# An antibody Fv against ribosomal protein L7Ae

Target, Staphylococcus 30S ribosomal protein L7Ae (possibly one domain): MNEQQFLNFLGLAMRAGKVKTGESVIITEVKKRRLKLVLIASDASESTKNNIINKCNSYQTPYRIVSNRNDLGDALGKGTRVNVGITDQGFAKKLMSMIDE

Starting Fv: VH: EVQLVQSGAEVKKPGASVKVSCKASGYTSPVKEMHWVRQAPGQGLEWIGYIDLGDGKATYARKFQGRVTMTADTSTSTVYMELSSLRSEDTAVYYCARNRPHILNVFKYWGQGTLVTVSS VL: DVQVTQSPSSLSASVGDRVTITCRSSQSLGGGSSSFQISWYLHKPGKAPQLLIYEASRRASGVPDRFSGSGSGTDFTLTISSLQPEDFATYYCQQFLVNSSTFGQGTKVEIK

In silico complex, binder last:
């Protein structure tokens, strides 16, 4: 995966209004099946990863463990972020293709 | 390319221990786990547990609790699985496996397998 | 704990047949529906298992498109649209939680 290309595209998704952040927001949106992809920072705590992954699995939402909290936050123009939700199928598919490649 | 290379076949007597190694190369992923799976003759695949290479902590399936120990040497990218108090039913091919990148517990990469035979 | 049951345990088929294998997972404690994280593996004696499908329906790299996965909730299927000679093997579904993994008991696909 080209990390910079991925983070640049994530920034584009943010500017398009297709991104949610915040653990409680992400969990709520997963339960409502409104997220098409959840990104989890590689340096998130084990309990945070377990909680988010279990919710994603229960609600058939793809997840990917990527990057780190600082780089995810920077890509969004925000402080550190351990969880990032993608609401748009097109952006989610492109991001997954970059990650899975 | 990702490669997992395991140590060679072992023949052991009941009550002994066996230590199988798995050396990884070419693997780049934020998910740093090594899993172990076995298959006894005529049986299905059986998950044994995993070791987290980041903190060195292992999680074992209930069936193996107390008899299995997993350790890692990060300087050589090698993981070890030791099974003690061997019985004839522990005769199996033992595989190490790693996740595909970025997703837990999806085993994309497998070692070649190590046959462990336990006989009197 | 998650329990995973495959059916059938074995089947006989001819080259060219459409084959369907099912995998039913139990609901785990504290969860809603079963995890959609179902993977399918092919296993031949003397060889390492090979990943076919992950996330219920995503084909792994290099896997022929005659293999497809589907399903949701607790019921999942692996379909081989036209069986080839190299497809005679044992197939396993796998479901996992974060800290544990469970394989189905296997489905042996034999030549008729």
């Amino acid at each position: 995966m080209n990390e910079q290309q991925f983070l640049n595209f994530l920034g584009l998704a943010m500017r398009a209004g297709k991104v949610k952040t915040g653990e409680s927001v992400i969990i709520t949106e997963v339960k409502k099946r409104r997220l098409k992809l959840v990104l989890i920072a590689s340096d998130a705590s084990e309990s945070t990863k377990n909680n988010i992954i279990n919710k994603c699995n229960s609600y058939q939402t793809p997840y990917r463990i990527v990057s780190n909290r600082n780089d995810l936050g920077d890509a969004l123009g925000k402080g550190t972020r351990v969880n990032v939700g993608i609401t748009d199928q097109g952006f989610a598919k492109k991001l997954m293709s970059m990650i899975d490649e | 390319e990702v490669q997992l290379v395991q140590s060679g076949a072992e023949v052991k007597k009941p009550g002994a221990s066996v230590k199988v190694s798995c050396k990884a190369s070419g693997y780049t992923s934020p998910v740093k786990e090594m899993h172990w799976v076995r298959q006894a003759p005529g049986q299905g695949l059986e998950w044994i547990g995993y070791i987290d290479l980041g903190d060195g902590k292992a999680t074992y399936a209930r069936k193996f609790q107390g008899r299995v120990t997993m350790t890692a040497d990060t300087s050589t990218s090698t993981v070890y699985m030791e099974l003690s108090s061997l019985r004839s039913e522990d005769t199996a091919v033992y595989y190490c496996a790693r996740n595909r990148p970025h997703i837990l517990n999806v085993f994309k990469y497998w070692g070649q397998g190590t046959l462990v035979t336990v006989s009197s | 704990d998650v329990q995973v049951t495959q059916s059938p345990s074995s089947l006989s088929a001819s080259v060219g047949d459409r084959v369907t294998i099912t995998c039913r997972s139990s609901q785990s404690l504290g969860g809603g529906s079963s995890s959609f994280q179902i993977s399918w593996y092919l296993h031949k004696p003397g060889k390492a298992p090979q990943l076919l499908i992950y996330e219920a329906s995503r084909r792994a790299s290099g896997v022929p498109d005659r293999f497809s996965g589907s399903g949701s909730g607790t019921d999942f299927t692996l379909t081989i649209s036209s069986l080839q000679p190299e497809d005679f093997a044992t197939y396993y579904c796998q479901q996992f939680l974060v800290n544990s993994s469970t394989f189905g008991q296997g489905t042996k696909v034999e030549i008729k």

Binder residues are labelled HC (heavy chain) or LC (light chain), and unlabelled residues belong to the target. Numbering is sequential along each chain rather than following an antibody scheme.

The site centres on a target strand, Y63 to V66, which the binder's CDR-H3 loop meets through backbone hydrogen bonds. The LC touches helical N50, I53 and N57, the Q60 to P62 loop, R64, and helical M96 and D100. All structures and binding effects here are computed, not measured.

## The helix face and the interface rim

Design 1. LC L97, in CDR-L3, makes no lasting target contact. What does LC L97D do?

Result: Predicted binding is improved, and this becomes the running best. The aspartate grazes N54 and may suit those polar surroundings better than leucine.

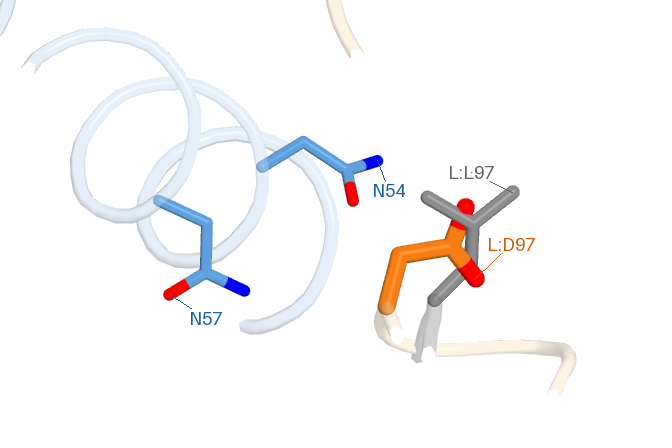
LC L97D near N54 and N57, with the old side chain gray, the new one orange and target residues blue. Only one of the repeated predictions is pictured each time, with dashes for its possible hydrogen bonds; the discussion ignores those that don't recur across predictions.

Design 2. LC Q37, in CDR-L1, lies against N57 and hydrogen-bonds to it. How does LC Q37T fare?

Result: It is a poorer predicted binder and is dropped. Threonine still touches N57 but loses the hydrogen bond, probably because it is shorter.

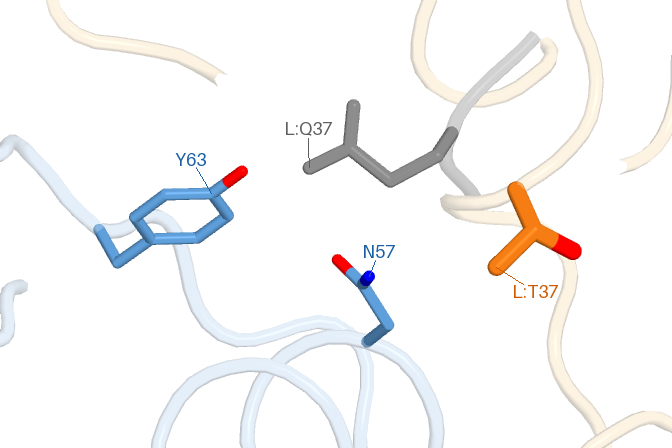
LC Q37T with target N57 and Y63.

Design 3. HC K32, in CDR-H1, sits near the similarly charged K49. What follows from HC K32S?

Result: Predicted binding is greatly reduced, so lysine stays. The complex cannot be modelled reliably, and the contacts do not explain why.

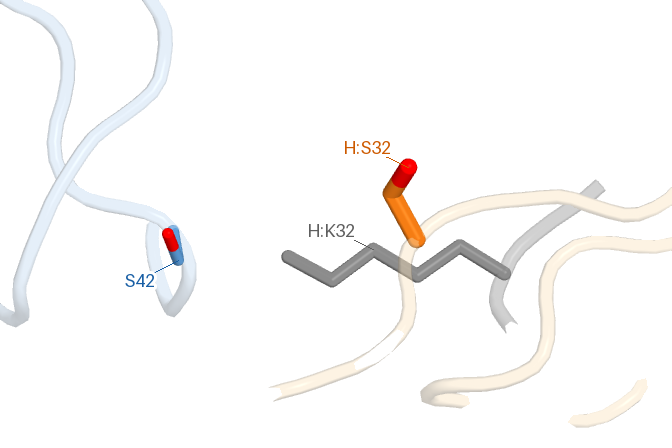
HC K32S with target S42.

## The central strand and the neighbouring loop

Design 4. In CDR-H3, HC R100 forms a salt bridge with D100, while HC L104 rests on I53 and I65 and hydrogen-bonds through its backbone to Y63. Framework LC Y54 hydrogen-bonds to D100. What about HC R100G/L104I with LC Y54V?

Result: This is a much poorer predicted binder and is discarded. Both links to D100 vanish, and the isoleucine keeps I53 and Y63 but loses I65. Any of these losses could contribute.

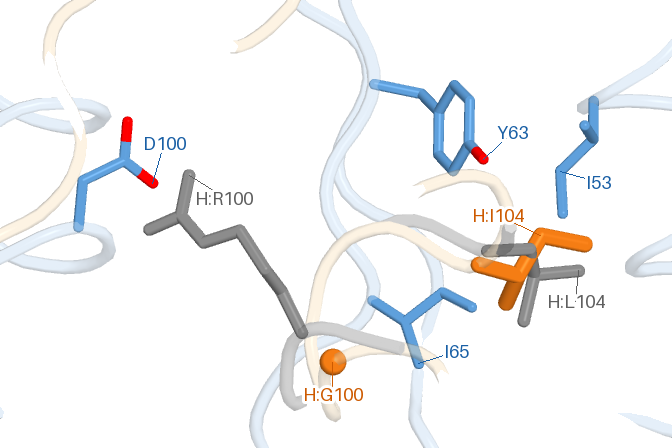
HC R100G/L104I with target I53, Y63, I65 and D100.

Design 5. HC E33 and LC S101 have no regular target partner, while LC Q37 bonds to N57. How does HC E33L with LC Q37R/S101A compare?

Result: Predicted binding is reduced, and the running best stands. Arginine lies on N57 but bonds instead to S58 and the N54 backbone. HC P30 gains contact with S42, and LC S33 with Q60. Losing the N57 bond may matter, as with threonine, though the mutation is not isolated here.

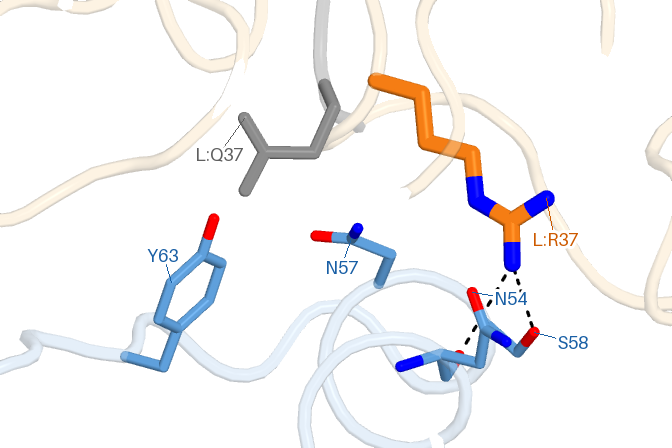
LC Q37R with target N54, N57, S58 and Y63.

Design 6. In CDR-L1, LC G31 brushes Y59, LC S33 hydrogen-bonds to R33 and the S58 backbone, and LC F36 covers Q60, T61 and P62. What does LC G31A/S33G/F36I do?

Result: Predicted binding is sharply reduced, and nothing is kept. No dependable bound arrangement emerges, perhaps because the loop's flexibility and contacts change together.

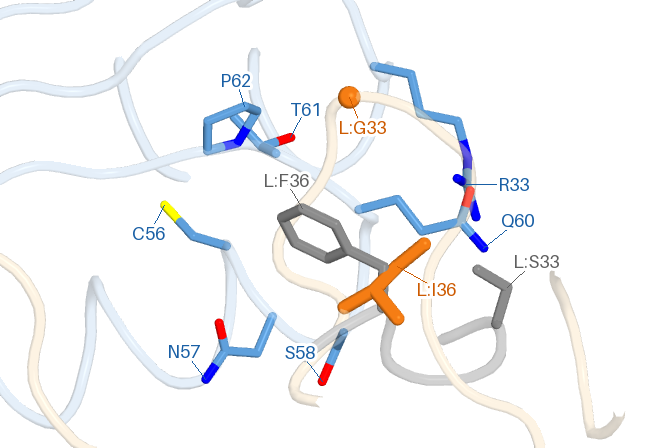
LC S33G/F36I laid onto the earlier pose, near target R33, S58 and Q60 to P62.

Design 7. LC G32 has no stable contact, while LC R58, in CDR-L2, leans on M96 near the positive R64. How does LC G32S/R58K fare?

Result: It is a far poorer predicted binder and is set aside. Its placement is uncertain, so neither mutation can be singled out.

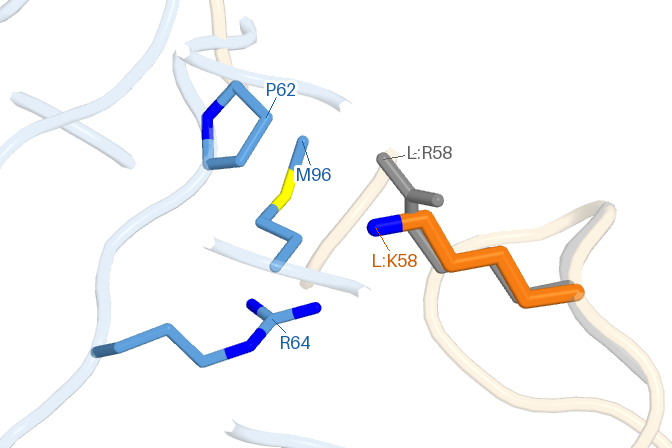
LC R58K laid onto the earlier pose, with target P62, R64 and M96.

Design 8. HC D52, in CDR-H2, lies near E46. HC I103 touches Y63 and R64, HC L104 touches I53 and I65, and the LC S34 backbone bonds to Q60. What comes of HC D52P/I103R/L104W with LC S34A?

Result: Predicted binding is greatly reduced, and the set is rejected. There is no trustworthy pose, but positive charge beside R64, tryptophan's bulk and proline's rigidity are all possible causes.

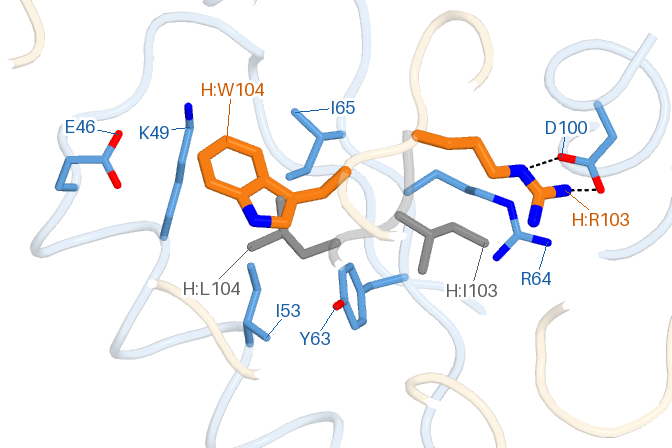
HC I103R/L104W with target residues including I53, Y63, R64 and I65.

Design 9. HC L104 contacts I53 and I65, LC R58 contacts M96, and LC D97 grazes N54. What about HC L104I with LC R58F/D97Y?

Result: The running best stays, as predicted binding is reduced. Phenylalanine keeps M96, and HC P30 and LC Y54 settle against S42 and D100 respectively. Isoleucine loses I65 and tyrosine loses N54, so undoing the earlier aspartate gain may be part of the cost.

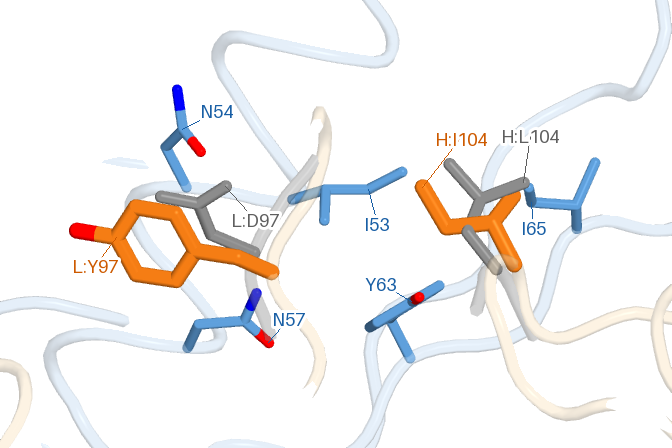
HC L104I and LC D97Y with target I53, N54, N57, Y63 and I65.

Design 10. LC S35 lightly touches N57. What does LC S35T do?

Result: Predicted binding is essentially unchanged, and serine stays. Threonine only skims Q60, so its extra methyl group seems to add little.

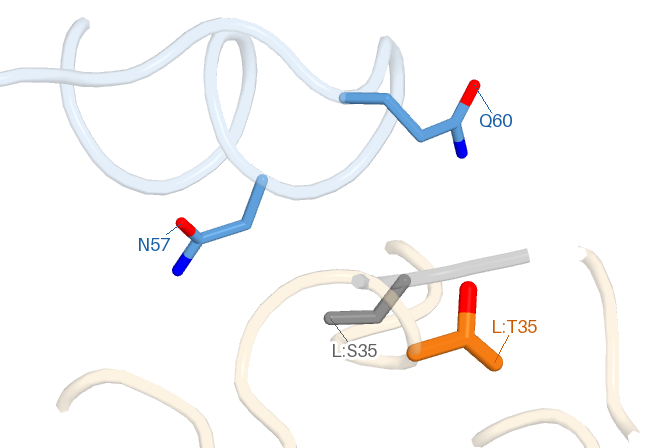
LC S35T with target N57 and Q60.

## The strand and the charges around it

Design 11. HC D52 faces the negative E46, and HC L104 sits on I53 and I65. How does HC D52N/L104I compare?

Result: This better predicted binder becomes the running best. Asparagine just reaches E46, while isoleucine keeps I53 and the Y63 bond but loses I65. Removing repulsion while preserving aspartate's shape plausibly helps, although neither mutation is tested alone.

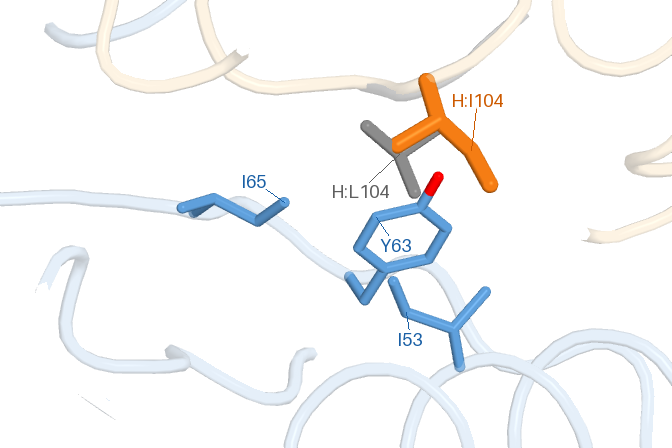
HC L104I with target I53, Y63 and I65.

Design 12. HC R100, near R64, forms a salt bridge with D100 and bonds to its backbone. HC I103 lies against Y63 and R64. What follows from HC R100I/I103E?

Result: Predicted binding is strongly reduced, and both are dropped. No reliable pose forms. A charge in place of nonpolar packing may be costly, as may the lost salt bridge.

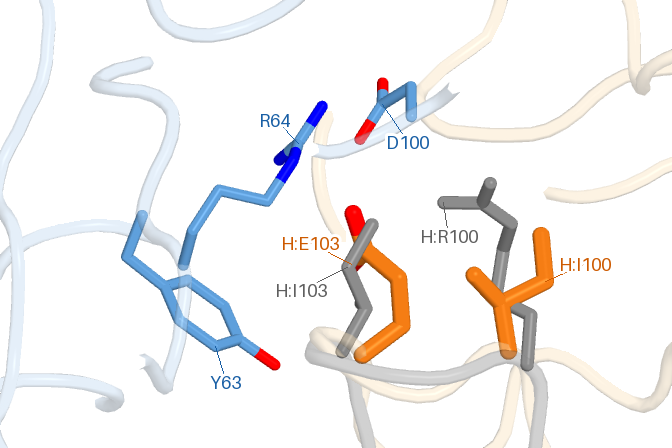
HC R100I/I103E laid onto the earlier pose, with target Y63, R64 and D100.

Design 13. HC H102 nestles against R64, I65, V66 and I99 and hydrogen-bonds to the I65 backbone. LC S35 brushes Q60. What about HC H102W with LC S35T?

Result: It is a poorer predicted binder and is not kept. Tryptophan retains the backbone pairing with I65 and both touches and bonds to I99, but loses the other contacts. Since LC S35T alone is neutral, the larger ring is the likely cause.

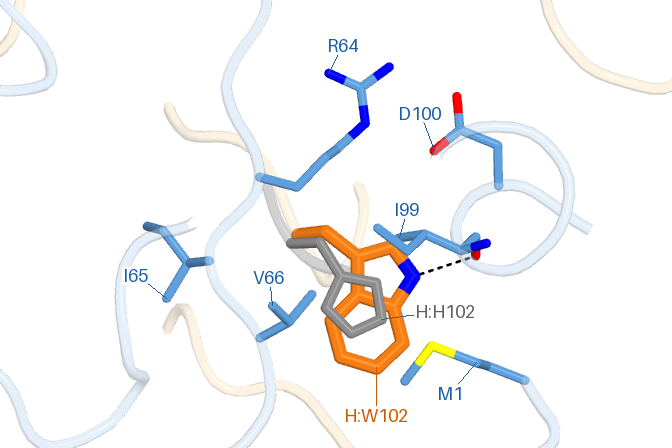
HC H102W with target M1, R64 to V66, I99 and D100.

## The LC loops and CDR-H3

Design 14. LC S33 now only grazes S58 and Q60. How does LC S33D fare?

Result: Predicted binding is reduced, leaving the running best in place. Aspartate settles on Q60 and HC N52 bonds to E46, but HC R100 and LC Y54 lose hydrogen bonds to D100. The cost may come from this wider shift.

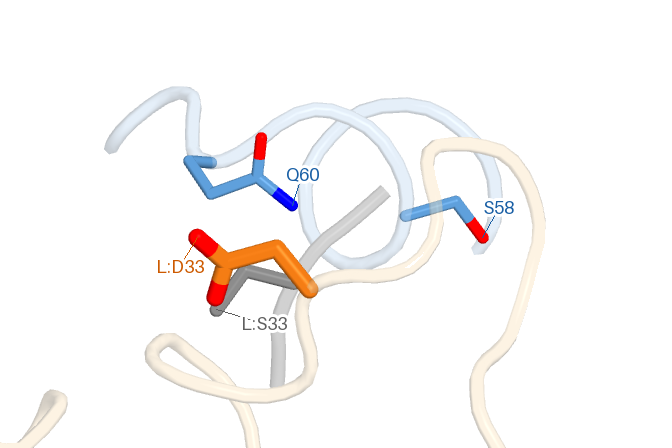
LC S33D with target S58 and Q60.

Design 15. HC E33, HC N105 and LC F96 lack persistent target contacts, and LC S33 skims S58 and Q60. What does HC E33L/N105M with LC S33D/F96H do?

Result: Predicted binding is improved, and all four carry forward. None of the new residues holds a target contact, but LC L29 gains S58 and Q60, HC R100 presses against D100, and LC F36 leaves Q60. The effect may be indirect, through loop shape.

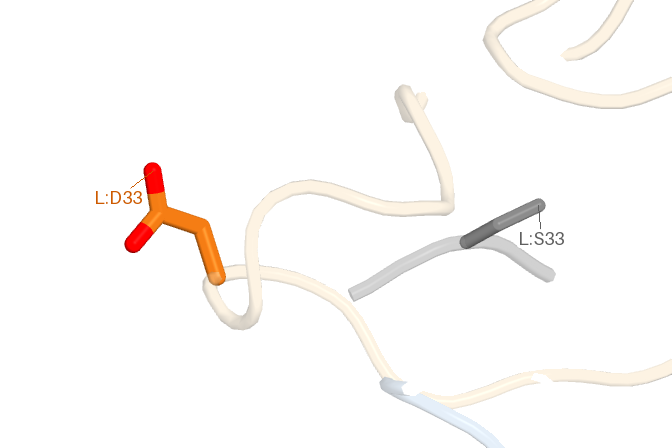
LC S33D, with the old binder laid onto the new pose and no target residue close enough to draw.

Design 16. LC R58 remains close to the like-charged R64. What comes of LC R58A?

Result: This is a poorer predicted binder, so arginine stays. Alanine makes no lasting contact, LC L29 loses S58 and Q60, and LC G30 loses a backbone bond to R33. Arginine may help position the LC despite the nearby charge.

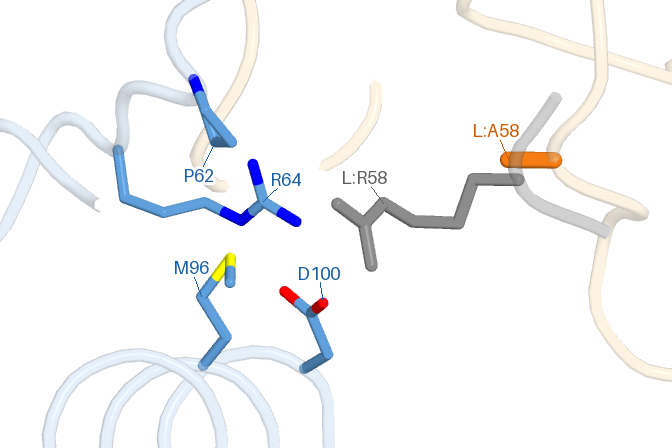
LC R58A with target P62, R64, M96 and D100.

Design 17. HC R100 pairs with D100, HC I103 touches Y63 and R64, HC I104 touches I53 and bonds to Y63, and LC S35 now hydrogen-bonds to N54. How does HC R100H/I103A/I104L with LC S35N compare?

Result: Predicted binding is greatly reduced, and none is retained. The binder has no clear placement, possibly because several contacts are disturbed at once.

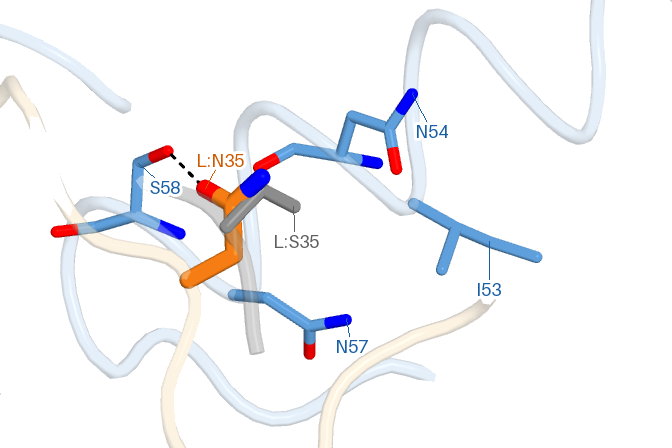
LC S35N with target I53, N54, N57 and S58.

Design 18. HC N99 has no regular target partner, HC R100 forms its salt bridge with D100, and LC F36 now only brushes N57. What about HC N99D/R100L with LC F36L?

Result: It is a better predicted binder and becomes the running best. Neither new HC residue holds a target contact, but LC L36 rests on Q60 and T61. LC D33 touches and backbone-bonds to Q60, and HC N52 bonds to E46, while LC L29 and LC G30 lose their contacts. The gains may outweigh the lost salt bridge, though no single mutation can take the credit.

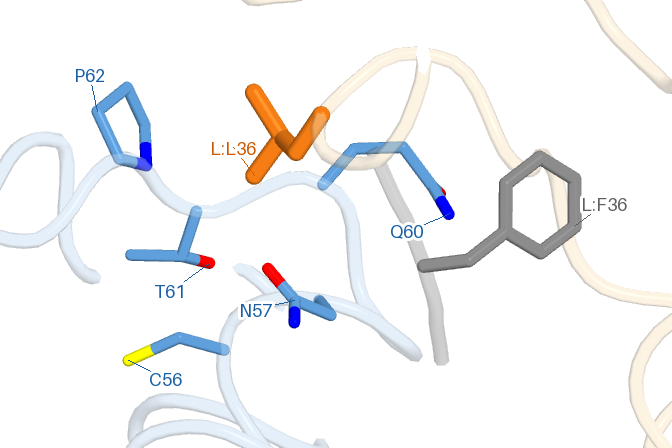
LC F36L, with the old binder laid onto the new pose, near target C56, N57 and Q60 to P62.

## The whole interface

Design 18 is the overall best, a far better predicted binder than the start, with a confidently modelled interface. It carries HC E33L/D52N/N99D/R100L/L104I/N105M and LC S33D/F36L/F96H/L97D.

Final Fv: VH: EVQLVQSGAEVKKPGASVKVSCKASGYTSPVKLMHWVRQAPGQGLEWIGYINLGDGKATYARKFQGRVTMTADTSTSTVYMELSSLRSEDTAVYYCARDLPHIIMVFKYWGQGTLVTVSS VL: DVQVTQSPSSLSASVGDRVTITCRSSQSLGGGDSSLQISWYLHKPGKAPQLLIYEASRRASGVPDRFSGSGSGTDFTLTISSLQPEDFATYYCQQHDVNSSTFGQGTKVEIK

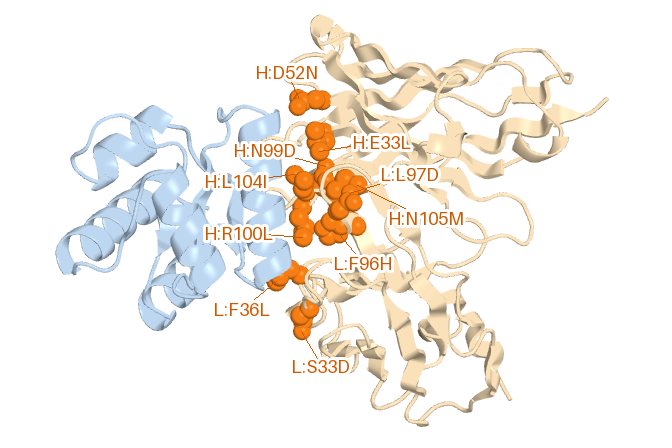
The final complex, with the target pale blue, the binder pale orange and side chains that differ from the start as orange spheres.

The predictions favor a CDR-H3 that follows the target strand: histidine at HC 102 bonding to I65, and aliphatic side chains at HC 103 and HC 104 against R64 and I53. HC P30 and HC V31 add packing on I65, LC V98 covers the helix, and LC E55 pairs with R64. Around this core, they favor glutamine at LC 37 beside N57 and aspartate at LC 97. A neutral amide at HC 52 facing E46 and leucine at LC 36 also appear suitable, though only combined mutations support them.

The predictions argue against shortening LC Q37, enlarging HC H102 and, less certainly, putting a charge at HC 103. Charge alone is a poor guide: HC K32 and LC R58 are best kept despite their positive target neighbours, while the HC R100 salt bridge can be given up in at least one combination.